Biochemist: Let's start with the two chains. The target is a diadenosine tetraphosphate (Ap4A) HIT family hydrolase from Bacteria, and the sequence shown may be one domain of it: MFTLDPRLEGDTIPVIQLGLSTVLLMDEPAWPWLILVPMRADVRELTDLSADERQVLIEEIALAERVLARLHRPDKLNVGALGNMVPQLHIHVIARHTTDPAWPRPVWGAVERTRHPPAAAADMVAALRTAFAAEARSDG
The binder is a 67-residue minibinder, and this is its starting sequence: MLTEKEAYKEAYKEAREKMLFILREISGFSEEEVKLFMKNNKRGFKAYMRIPLRRIRKENGLPDLPD

Predicted structure:
């Protein structure tokens, strides 16, 4: 049975469930920051997923990238999976601007932790959900 | 035993039913949002349906799906 790690749940706001992954918004207003968690029990590493499941995951990561690109027009997207503190497999997808507070370094530990104001969080989630529904397939 | 065509139709049906359930019941999309997502996510859906397709082909003695 799949259960989201409480540390992920406590640090994030639910956005949408996709075919394989649940999509969470990191509760950190300094960056537009999504987390994808494959909804399979006992998955710690990518190799715990089947080859087909990894293909689904990469398509879901790509979709999350297009959503962030559409909404935030970042200079770069960062994609990472860092499981030393939270071992449950979770994939970060982060919109980066050359003006953001951590550029060019990874975002981890770069700012004092704050949270989204509740109304701003609700607006962001609504915008994300609309963008997930609306993103056009790219053929190439 | 299913043919290749029948296995594809069965896998498509299974994957579509699961995806629609997730979008409607878990993600809470409206019917318009579901239609838009399915229209726009054809590549993602094709990847998603490979999971039941590989299983159904194996159950029916068909050649394994290439990676």
């Amino acid at each position: 049975m799949f259960t989201l790690d409480p540390r992920l749940e406590g640090d994030t706001i639910p956005v949408i469930q996709l075919g394989l992954s649940t999509v969470l918004l990191m509760d950190e207003p300094a960056w537009p920051w999504l987390i994808l968690v494959p909804m399979r029990a006992d998955v710690r590493e990518l190799t715990d997923l089947s080859a087909d499941e990894r293909q689904v995951l990469i398509e879901e990561i790509a979709l999350a990238e297009r959503v962030l690109a559409r909404l935030h027009r970042p200079d770069k997207l960062n994609v990472g999976a860092l499981g030393n503190m939270v071992p449950q497999l979770h994939i970060h997808v982060i919109a980066r601007h050359t003006t953001d507070p951590a550029w060019p370094r990874p975002v981890w530990g770069a700012v004092e932790r704050t949270r989204h104001p509740p109304a701003a969080a609700a607006d962001m989630v609504a915008a994300l959900r609309t963008a997930f529904a609306a993103e056009a397939r790219s053929d190439g | 035993m299913l043919t290749e065509k029948e296995a594809y139709k069965e896998a498509y049906k299974e994957a579509r039913e699961k995806m629609l359930f997730i979008l409607r019941e878990i993600s809470g999309f409206s019917e318009e949002e579901v239609k838009l997502f399915m229209k726009n996510n054809k590549r993602g859906f094709k990847a998603y349906m490979r999971i039941p397709l590989r299983r159904i082909r194996k159950e029916n003695g068909l050649p394994d799906l290439p990676d």
Which part of the target does it sit on?

Structural biologist: One face built from several pieces. The target's Ile16 and Gln17 lie on a strand and run into a loop, Leu18 to Leu20. Beside them is a helix rich in acids, including Asp52, Glu53, Glu59 and Glu60. A second helix contributes Arg129, Ala133 and Ala134, and the chain continues into a loop from Glu135. The binder covers this with three helices: helix 1 over the strand, helix 2 over the alanines, helix 3 along the acids. Structures and effects here are computed, not measured: each effect comes from comparing a structure prediction model's scores for the interfaces.

Biochemist: I'm tempted to drop R43K + R54N from the panel. Both swaps are on helix 3. Would that mean missing a better binder?

Structural biologist: No, drop it; predicted binding falls a long way. In the starting design, Arg43 packs against the target's Glu59 and forms a salt bridge with it, while Arg54 pairs with Asp52. For the double mutant, the model finds no placement it can trust. Asn54 has no charge to offer Asp52, which may contribute, but the two swaps come together and neither can be blamed alone. The starting design remains the baseline.

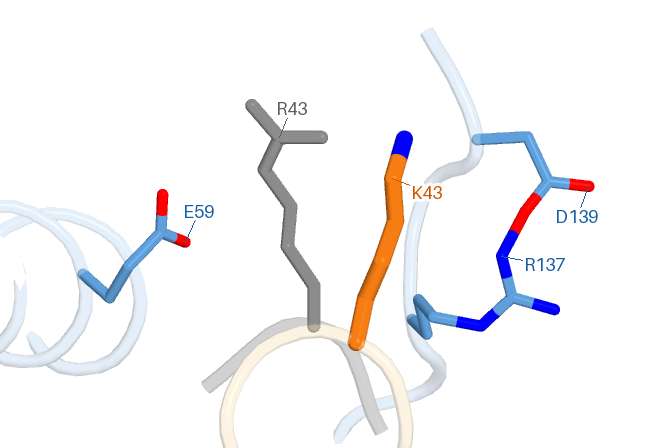
Close-up of R43K, laid onto the earlier design's pose, with the old side chain in gray, the new one in orange and the target's Glu59, Arg137 and Asp139 in blue. In every panel, a dashed line is a polar contact in that particular model; the discussion ignores those that don't recur across predictions.

Biochemist: Predict the outcome of Y48R, also on helix 3, on complex formation with the target.

Structural biologist: Complex formation is predicted to be strongly disfavoured. Tyr48 packs on the target's Gly19 and Val56. Arg48 still reaches both, but it now sits close to the target's Arg40. Repulsion between two positive charges is the likely reason. The baseline keeps Tyr48.

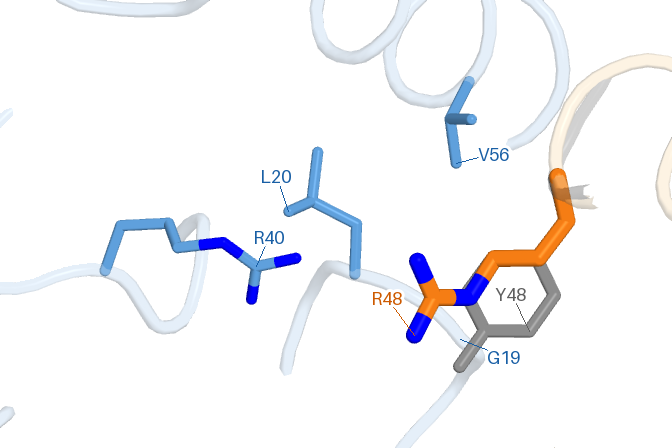
Close-up of Y48R, with the target's Gly19, Leu20, Arg40 and Val56 drawn.

Biochemist: Is it correct to say that the S27N mutant, changed on helix 1, outperforms the baseline in binding the target?

Structural biologist: Correct; it is predicted to bind better. Ser27's side chain hydrogen-bonds to the backbone of the target's Gln17, and its own backbone hydrogen-bonds to Arg129. Asn27 keeps both bonds and also packs on Ile16. The larger polar side chain probably helps by covering more surface without giving up the hydrogen bond. That seems to outweigh two lost contacts, Met19 with Gly19 and Phe29 with Arg129. S27N joins the baseline.

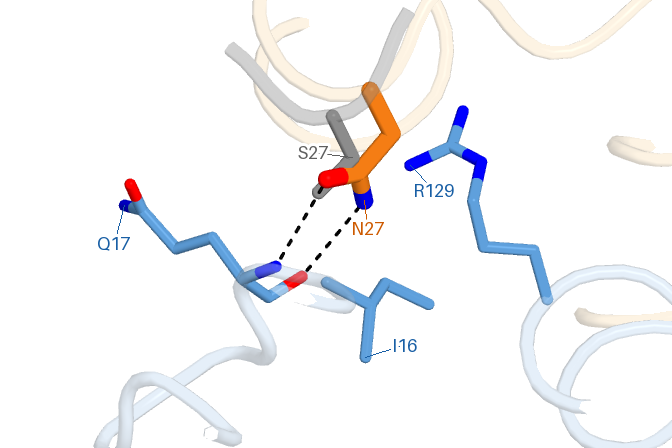
Close-up of S27N, with the target's Ile16, Gln17 and Arg129 drawn.

Biochemist: Back to position 48. I'm tempted to drop Y48F. Would that mean missing a better binder?

Structural biologist: No, it is predicted to bind about the same. Tyr48 packs on the target's Gly19 in this baseline, and so does Phe48. The two differ only by a hydroxyl, so the aromatic ring appears to do the work here. The baseline stays as it is.

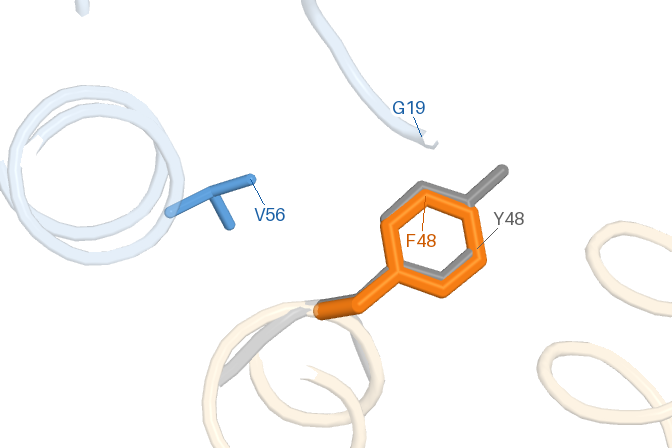
Close-up of Y48F, with the target's Gly19 and Val56 drawn.

Biochemist: What about A47S, next door on helix 3? Predict its effect on complex formation.

Structural biologist: It is predicted to leave complex formation unaffected. Ala47 packs on the target's Gln55 and Val56, and Ser47 touches the same pair. The added hydroxyl is small and picks up no hydrogen bond in the model, which fits the flat result. Ala47 stays.

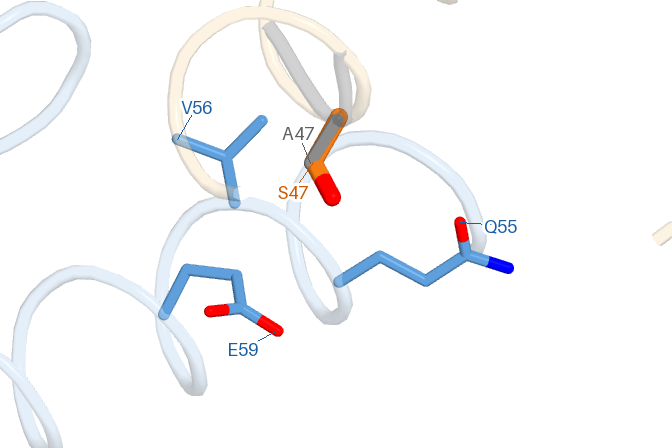
Close-up of A47S, with the target's Gln55, Val56 and Glu59 drawn.

Biochemist: Is it correct to say that D67N, at the binder's C-terminal end, outperforms the baseline?

Structural biologist: Incorrect; it is predicted to do far worse. Asp67 packs on the target's Ala51, whereas Asn67 only grazes Ala51 and Gln55. Farther away, the binder's Ile22 loses its contact with Leu18. Those are modest losses for so large a drop, and the contacts don't really explain it. Simple charge reasoning would even have pointed the other way, because the target's acidic Asp52 is nearby. Asp67 stays in the baseline.

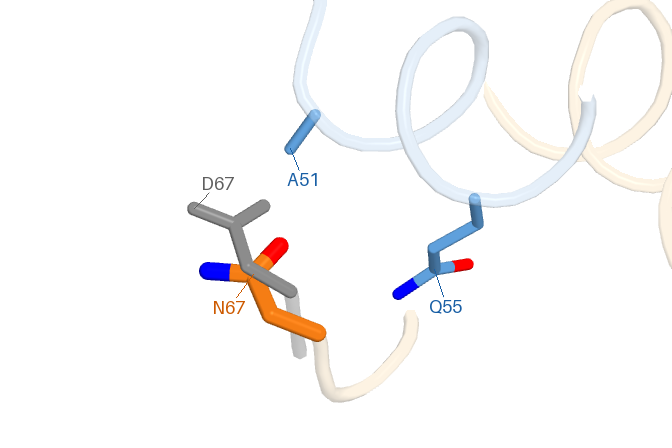
Close-up of D67N, with the target's Ala51 and Gln55 drawn.

Biochemist: I'm tempted to drop A47L, a bulkier swap at position 47. Would I be missing a better binder?

Structural biologist: No, the prediction is about equal binding. Leu47 trades the contacts with the target's Gln55 and Val56 for one with Glu59, and the binder's Arg50 loses a hydrogen bond to Gln55. The extra nonpolar bulk may roughly make up for what is lost. The baseline still carries Ala47.

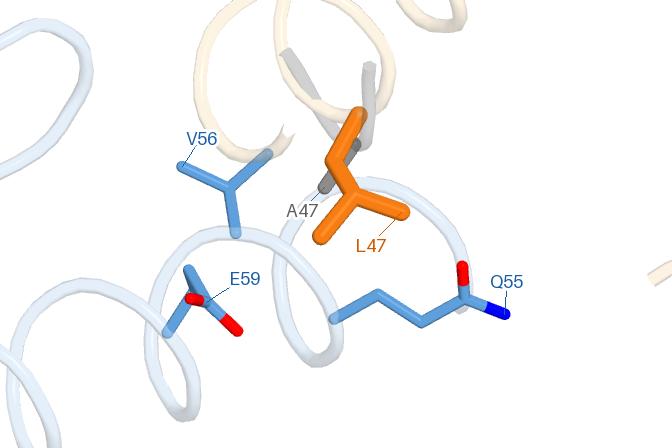
Close-up of A47L, with the target's Gln55, Val56 and Glu59 drawn.

Biochemist: Next is a pair, N27F on helix 1 with N40Q on helix 2. Predict the outcome for complex formation.

Structural biologist: Complex formation is predicted to be strongly disfavoured, and the model has no dependable pose to show. In the baseline, Asn27 packs on the target's Ile16 and hydrogen-bonds to the backbone of Gln17, while Asn40 packs on Ala136. Phenylalanine's side chain cannot hydrogen-bond in asparagine's place, which is a plausible part of the loss. Still, the swaps aren't separated, so the share of each is unknown. Both asparagines stay.

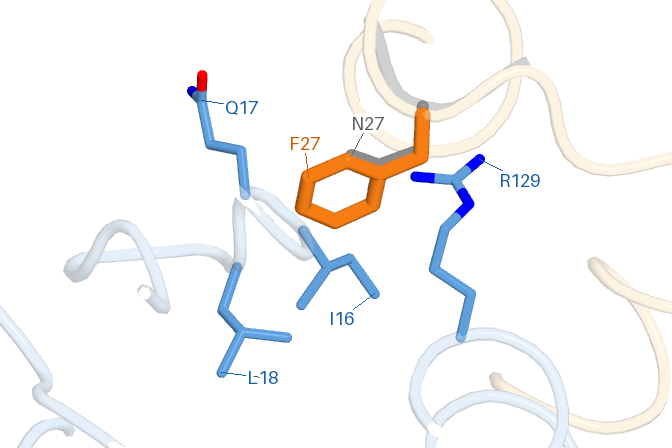
Close-up of N27F, laid onto the earlier design's pose, with the target's Ile16, Gln17, Leu18 and Arg129 drawn.

Biochemist: Is it correct to say that I26V, on helix 1, outperforms the baseline?

Structural biologist: Incorrect; it is predicted to underperform badly. Ile26 packs on the target's Gln17, while Val26 shifts to Ile16. Other binder contacts go too: Glu33 with Ala133, Leu36 with Ala134, and Arg50's hydrogen bond to Gln55. Valine is one carbon smaller, so it may fill this spot less well and let the binder settle differently. Ile26 stays in the baseline.

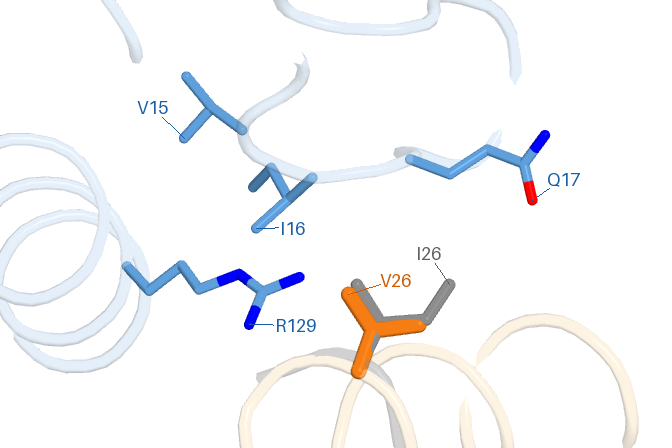
Close-up of I26V, with the old binder laid onto the new pose and the target's Val15, Ile16, Gln17 and Arg129 drawn.

Biochemist: I'm tempted to drop R43L, which removes the charge at position 43. Would that cost me a better binder?

Structural biologist: No, it is predicted to bind about the same. Arg43 packs on the target's Glu59 and Gly140 and has its salt bridge with Glu59. Leu43 loses the salt bridge and only brushes Glu59. The modelled pairing therefore seems to add little, perhaps because it costs something to strip water from both charges. This doesn't settle which swap hurt R43K + R54N, since lysine isn't leucine and that baseline was different. Arg43 remains.

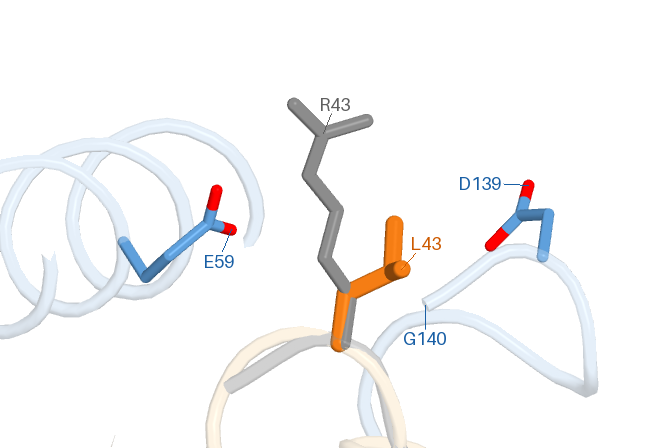
Close-up of R43L, with the target's Glu59, Asp139 and Gly140 drawn.

Biochemist: Now F29M, in the loop after helix 1. Predict its effect on complex formation.

Structural biologist: Predicted to leave complex formation essentially unchanged. Phe29 packs on the target's Ile16 and Ala133, and Met29 makes only light contact with Ile16. Both side chains are large and nonpolar, which may be enough at this position. The baseline keeps Phe29.

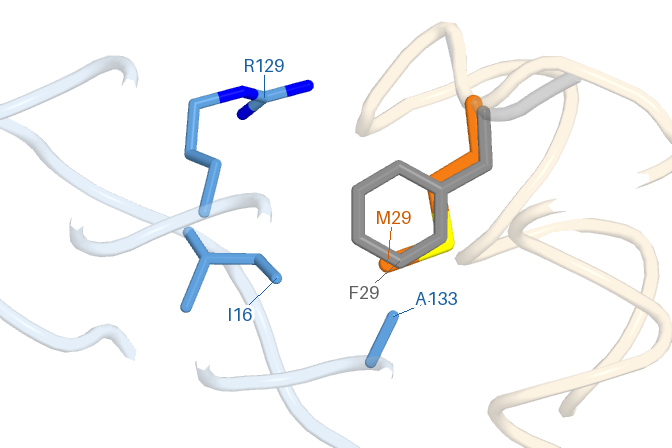
Close-up of F29M, with the target's Ile16, Arg129 and Ala133 drawn.

Biochemist: Is it correct to say that the I51V mutant, on helix 3, outperforms the baseline?

Structural biologist: Incorrect; predicted performance is on par. Ile51 packs on the target's Glu53, and Val51 packs on Asp52 instead. One modest nonpolar contact replaces another, consistent with no net change. Ile51 stays.

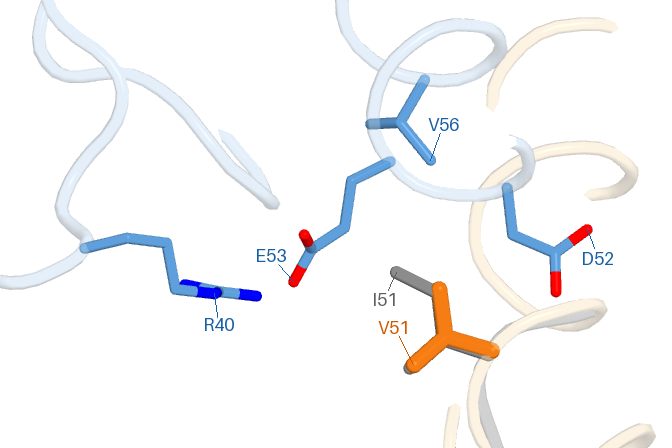
Close-up of I51V, with the target's Arg40, Asp52, Glu53 and Val56 drawn.

Biochemist: I'm tempted to drop L36R, on helix 2. Would that mean missing a better binder?

Structural biologist: No, drop it; predicted binding declines sharply, and the model can't place the complex with any certainty. Leu36 packs on the target's Ala133 and Ala134. Arginine would bring a positive charge to a small nonpolar patch, a poor match that probably explains the loss. Leu36 remains in the baseline.

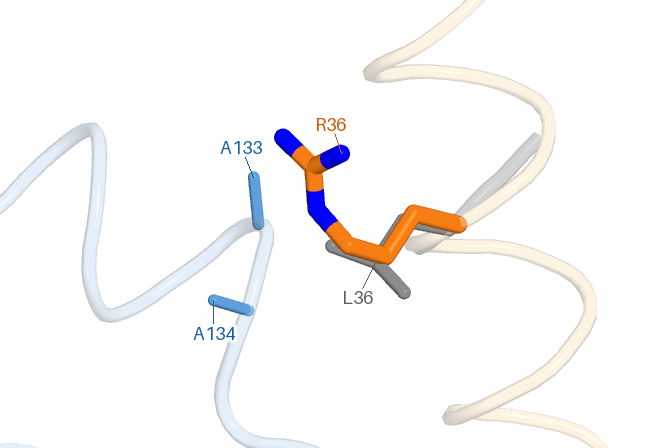
Close-up of L36R, laid onto the earlier design's pose, with the target's Ala133 and Ala134 drawn.

Biochemist: Then K9E on helix 1 together with N41Q, in the loop after helix 2. Predict the outcome for complex formation.

Structural biologist: Complex formation is predicted to be favoured over the baseline. Position 9 has no lasting contact with the target before or after. Asn41 just grazes the target's Leu63, whereas Gln41 packs on it and hydrogen-bonds to Arg66 and to the backbone of Glu135. Phe37 gives up its contact with Ala133. The longer amide side chain is a reasonable source of the gain, but without either swap alone, the credit stays shared. Both enter the baseline.

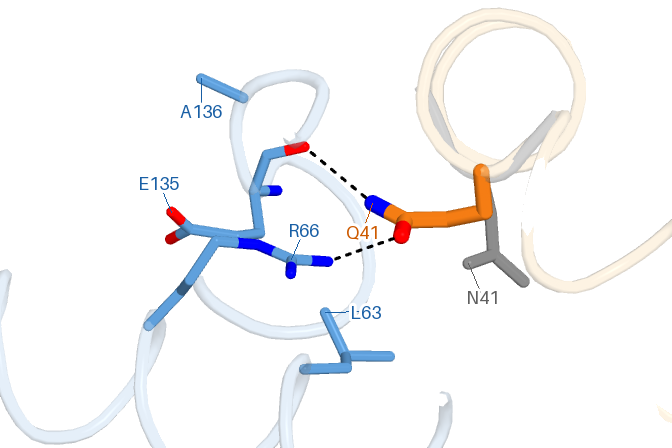
Close-up of N41Q, with the target's Leu63, Arg66, Glu135 and Ala136 drawn.

Biochemist: Is it correct to say that I56L, on helix 3, outperforms the baseline?

Structural biologist: Incorrect; it is predicted to be on par. Neither Ile56 nor Leu56 has a lasting contact with the target. The binder's Asn40 loses a hydrogen bond to the backbone of Glu135, without a visible penalty. Exchanging two nonpolar side chains of equal size away from the interface would be expected to matter little. Ile56 stays.

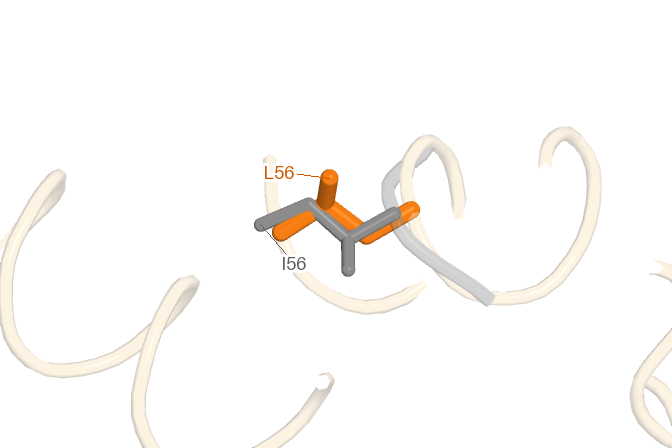
Close-up of I56L, with no target residue near enough to be drawn.

Biochemist: I'm tempted to drop G44L, on helix 3. Would I be missing a better binder?

Structural biologist: Yes, keep it; it is predicted to bind better. Gly44 has no side chain and just skims the target's Glu59. Leu44 packs on Glu59 and Glu60. Ile51 also gains a contact with Asp52, while Ala47 loses one with Gln55. The likely benefit is nonpolar surface where there was none, resting against the carbon-rich parts of the two glutamates. G44L joins the baseline.

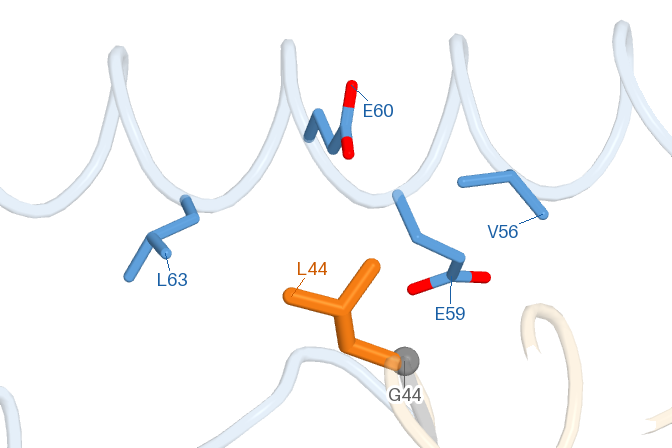
Close-up of G44L, with the target's Val56, Glu59, Glu60 and Leu63 drawn.

Biochemist: And I22V, on helix 1? Predict its effect on complex formation.

Structural biologist: Predicted to leave complex formation unaffected. Ile22 and Val22 both pack on the target's Gln17 and Leu18, and Ala47 regains its contact with Gln55. The smaller side chain seems to be enough here. The baseline keeps Ile22.

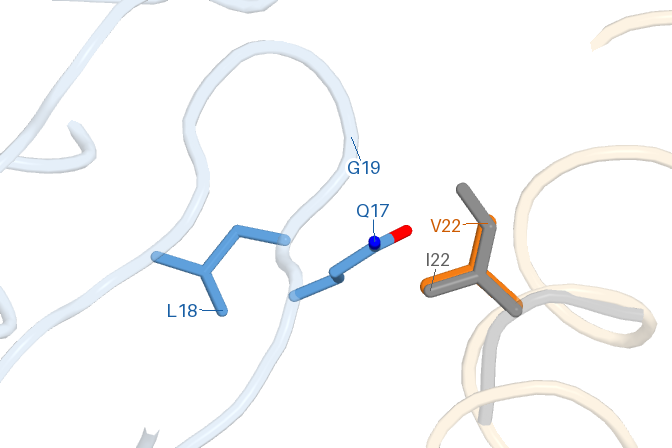
Close-up of I22V, with the target's Gln17, Leu18 and Gly19 drawn.

Biochemist: So which design is the overall best?

Structural biologist: The one carrying S27N, K9E, N41Q and G44L, predicted to bind far better than the starting design: MLTEKEAYEEAYKEAREKMLFILREINGFSEEEVKLFMKNQKRLFKAYMRIPLRRIRKENGLPDLPD
Its modelled interface is confident, though whether it binds in reality is unknown.

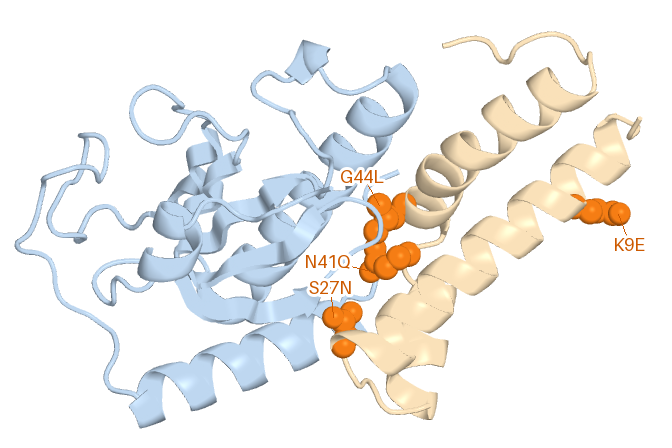
The whole final complex, with the target in pale blue, the binder in pale orange and the side chains that differ from the start as orange spheres.

Biochemist: What does this target want from a binder, then?

Structural biologist: Over the strand at Ile16 and Gln17, the predictions favor asparagine at 27, which pairs packing with a hydrogen bond to the target's backbone, and isoleucine at 26, where even valine costs a lot. Against Ala133 and Ala134, they favor a nonpolar side chain at 36 and argue against arginine. Beside Gly19 and Val56, position 48 wants an aromatic ring, with or without the hydroxyl, and not a positive charge near the target's Arg40.

Along the acidic helix, leucine at 44 beats glycine, so nonpolar packing can pay even among acids. The salt bridge from Arg43 looks dispensable, since leucine does as well there. Arg50 and Arg54 both pair with Asp52 in the final model, but Arg50 was never varied and Arg54 only alongside Arg43, so keeping them is the cautious choice. Glutamine at 41 looks useful for reaching Leu63, Arg66 and Glu135, though its gain came together with K9E. Asp67 is best left alone, for reasons the contacts don't show.

Other positions are forgiving: 22, 29, 47, 51 and 56 each accept the substitutions tried with little predicted change. Overall, the predictions favor well-fitted nonpolar and aromatic contacts, plus a few polar side chains that reach the target's backbone. They warn against placing a positive charge at 36 or 48.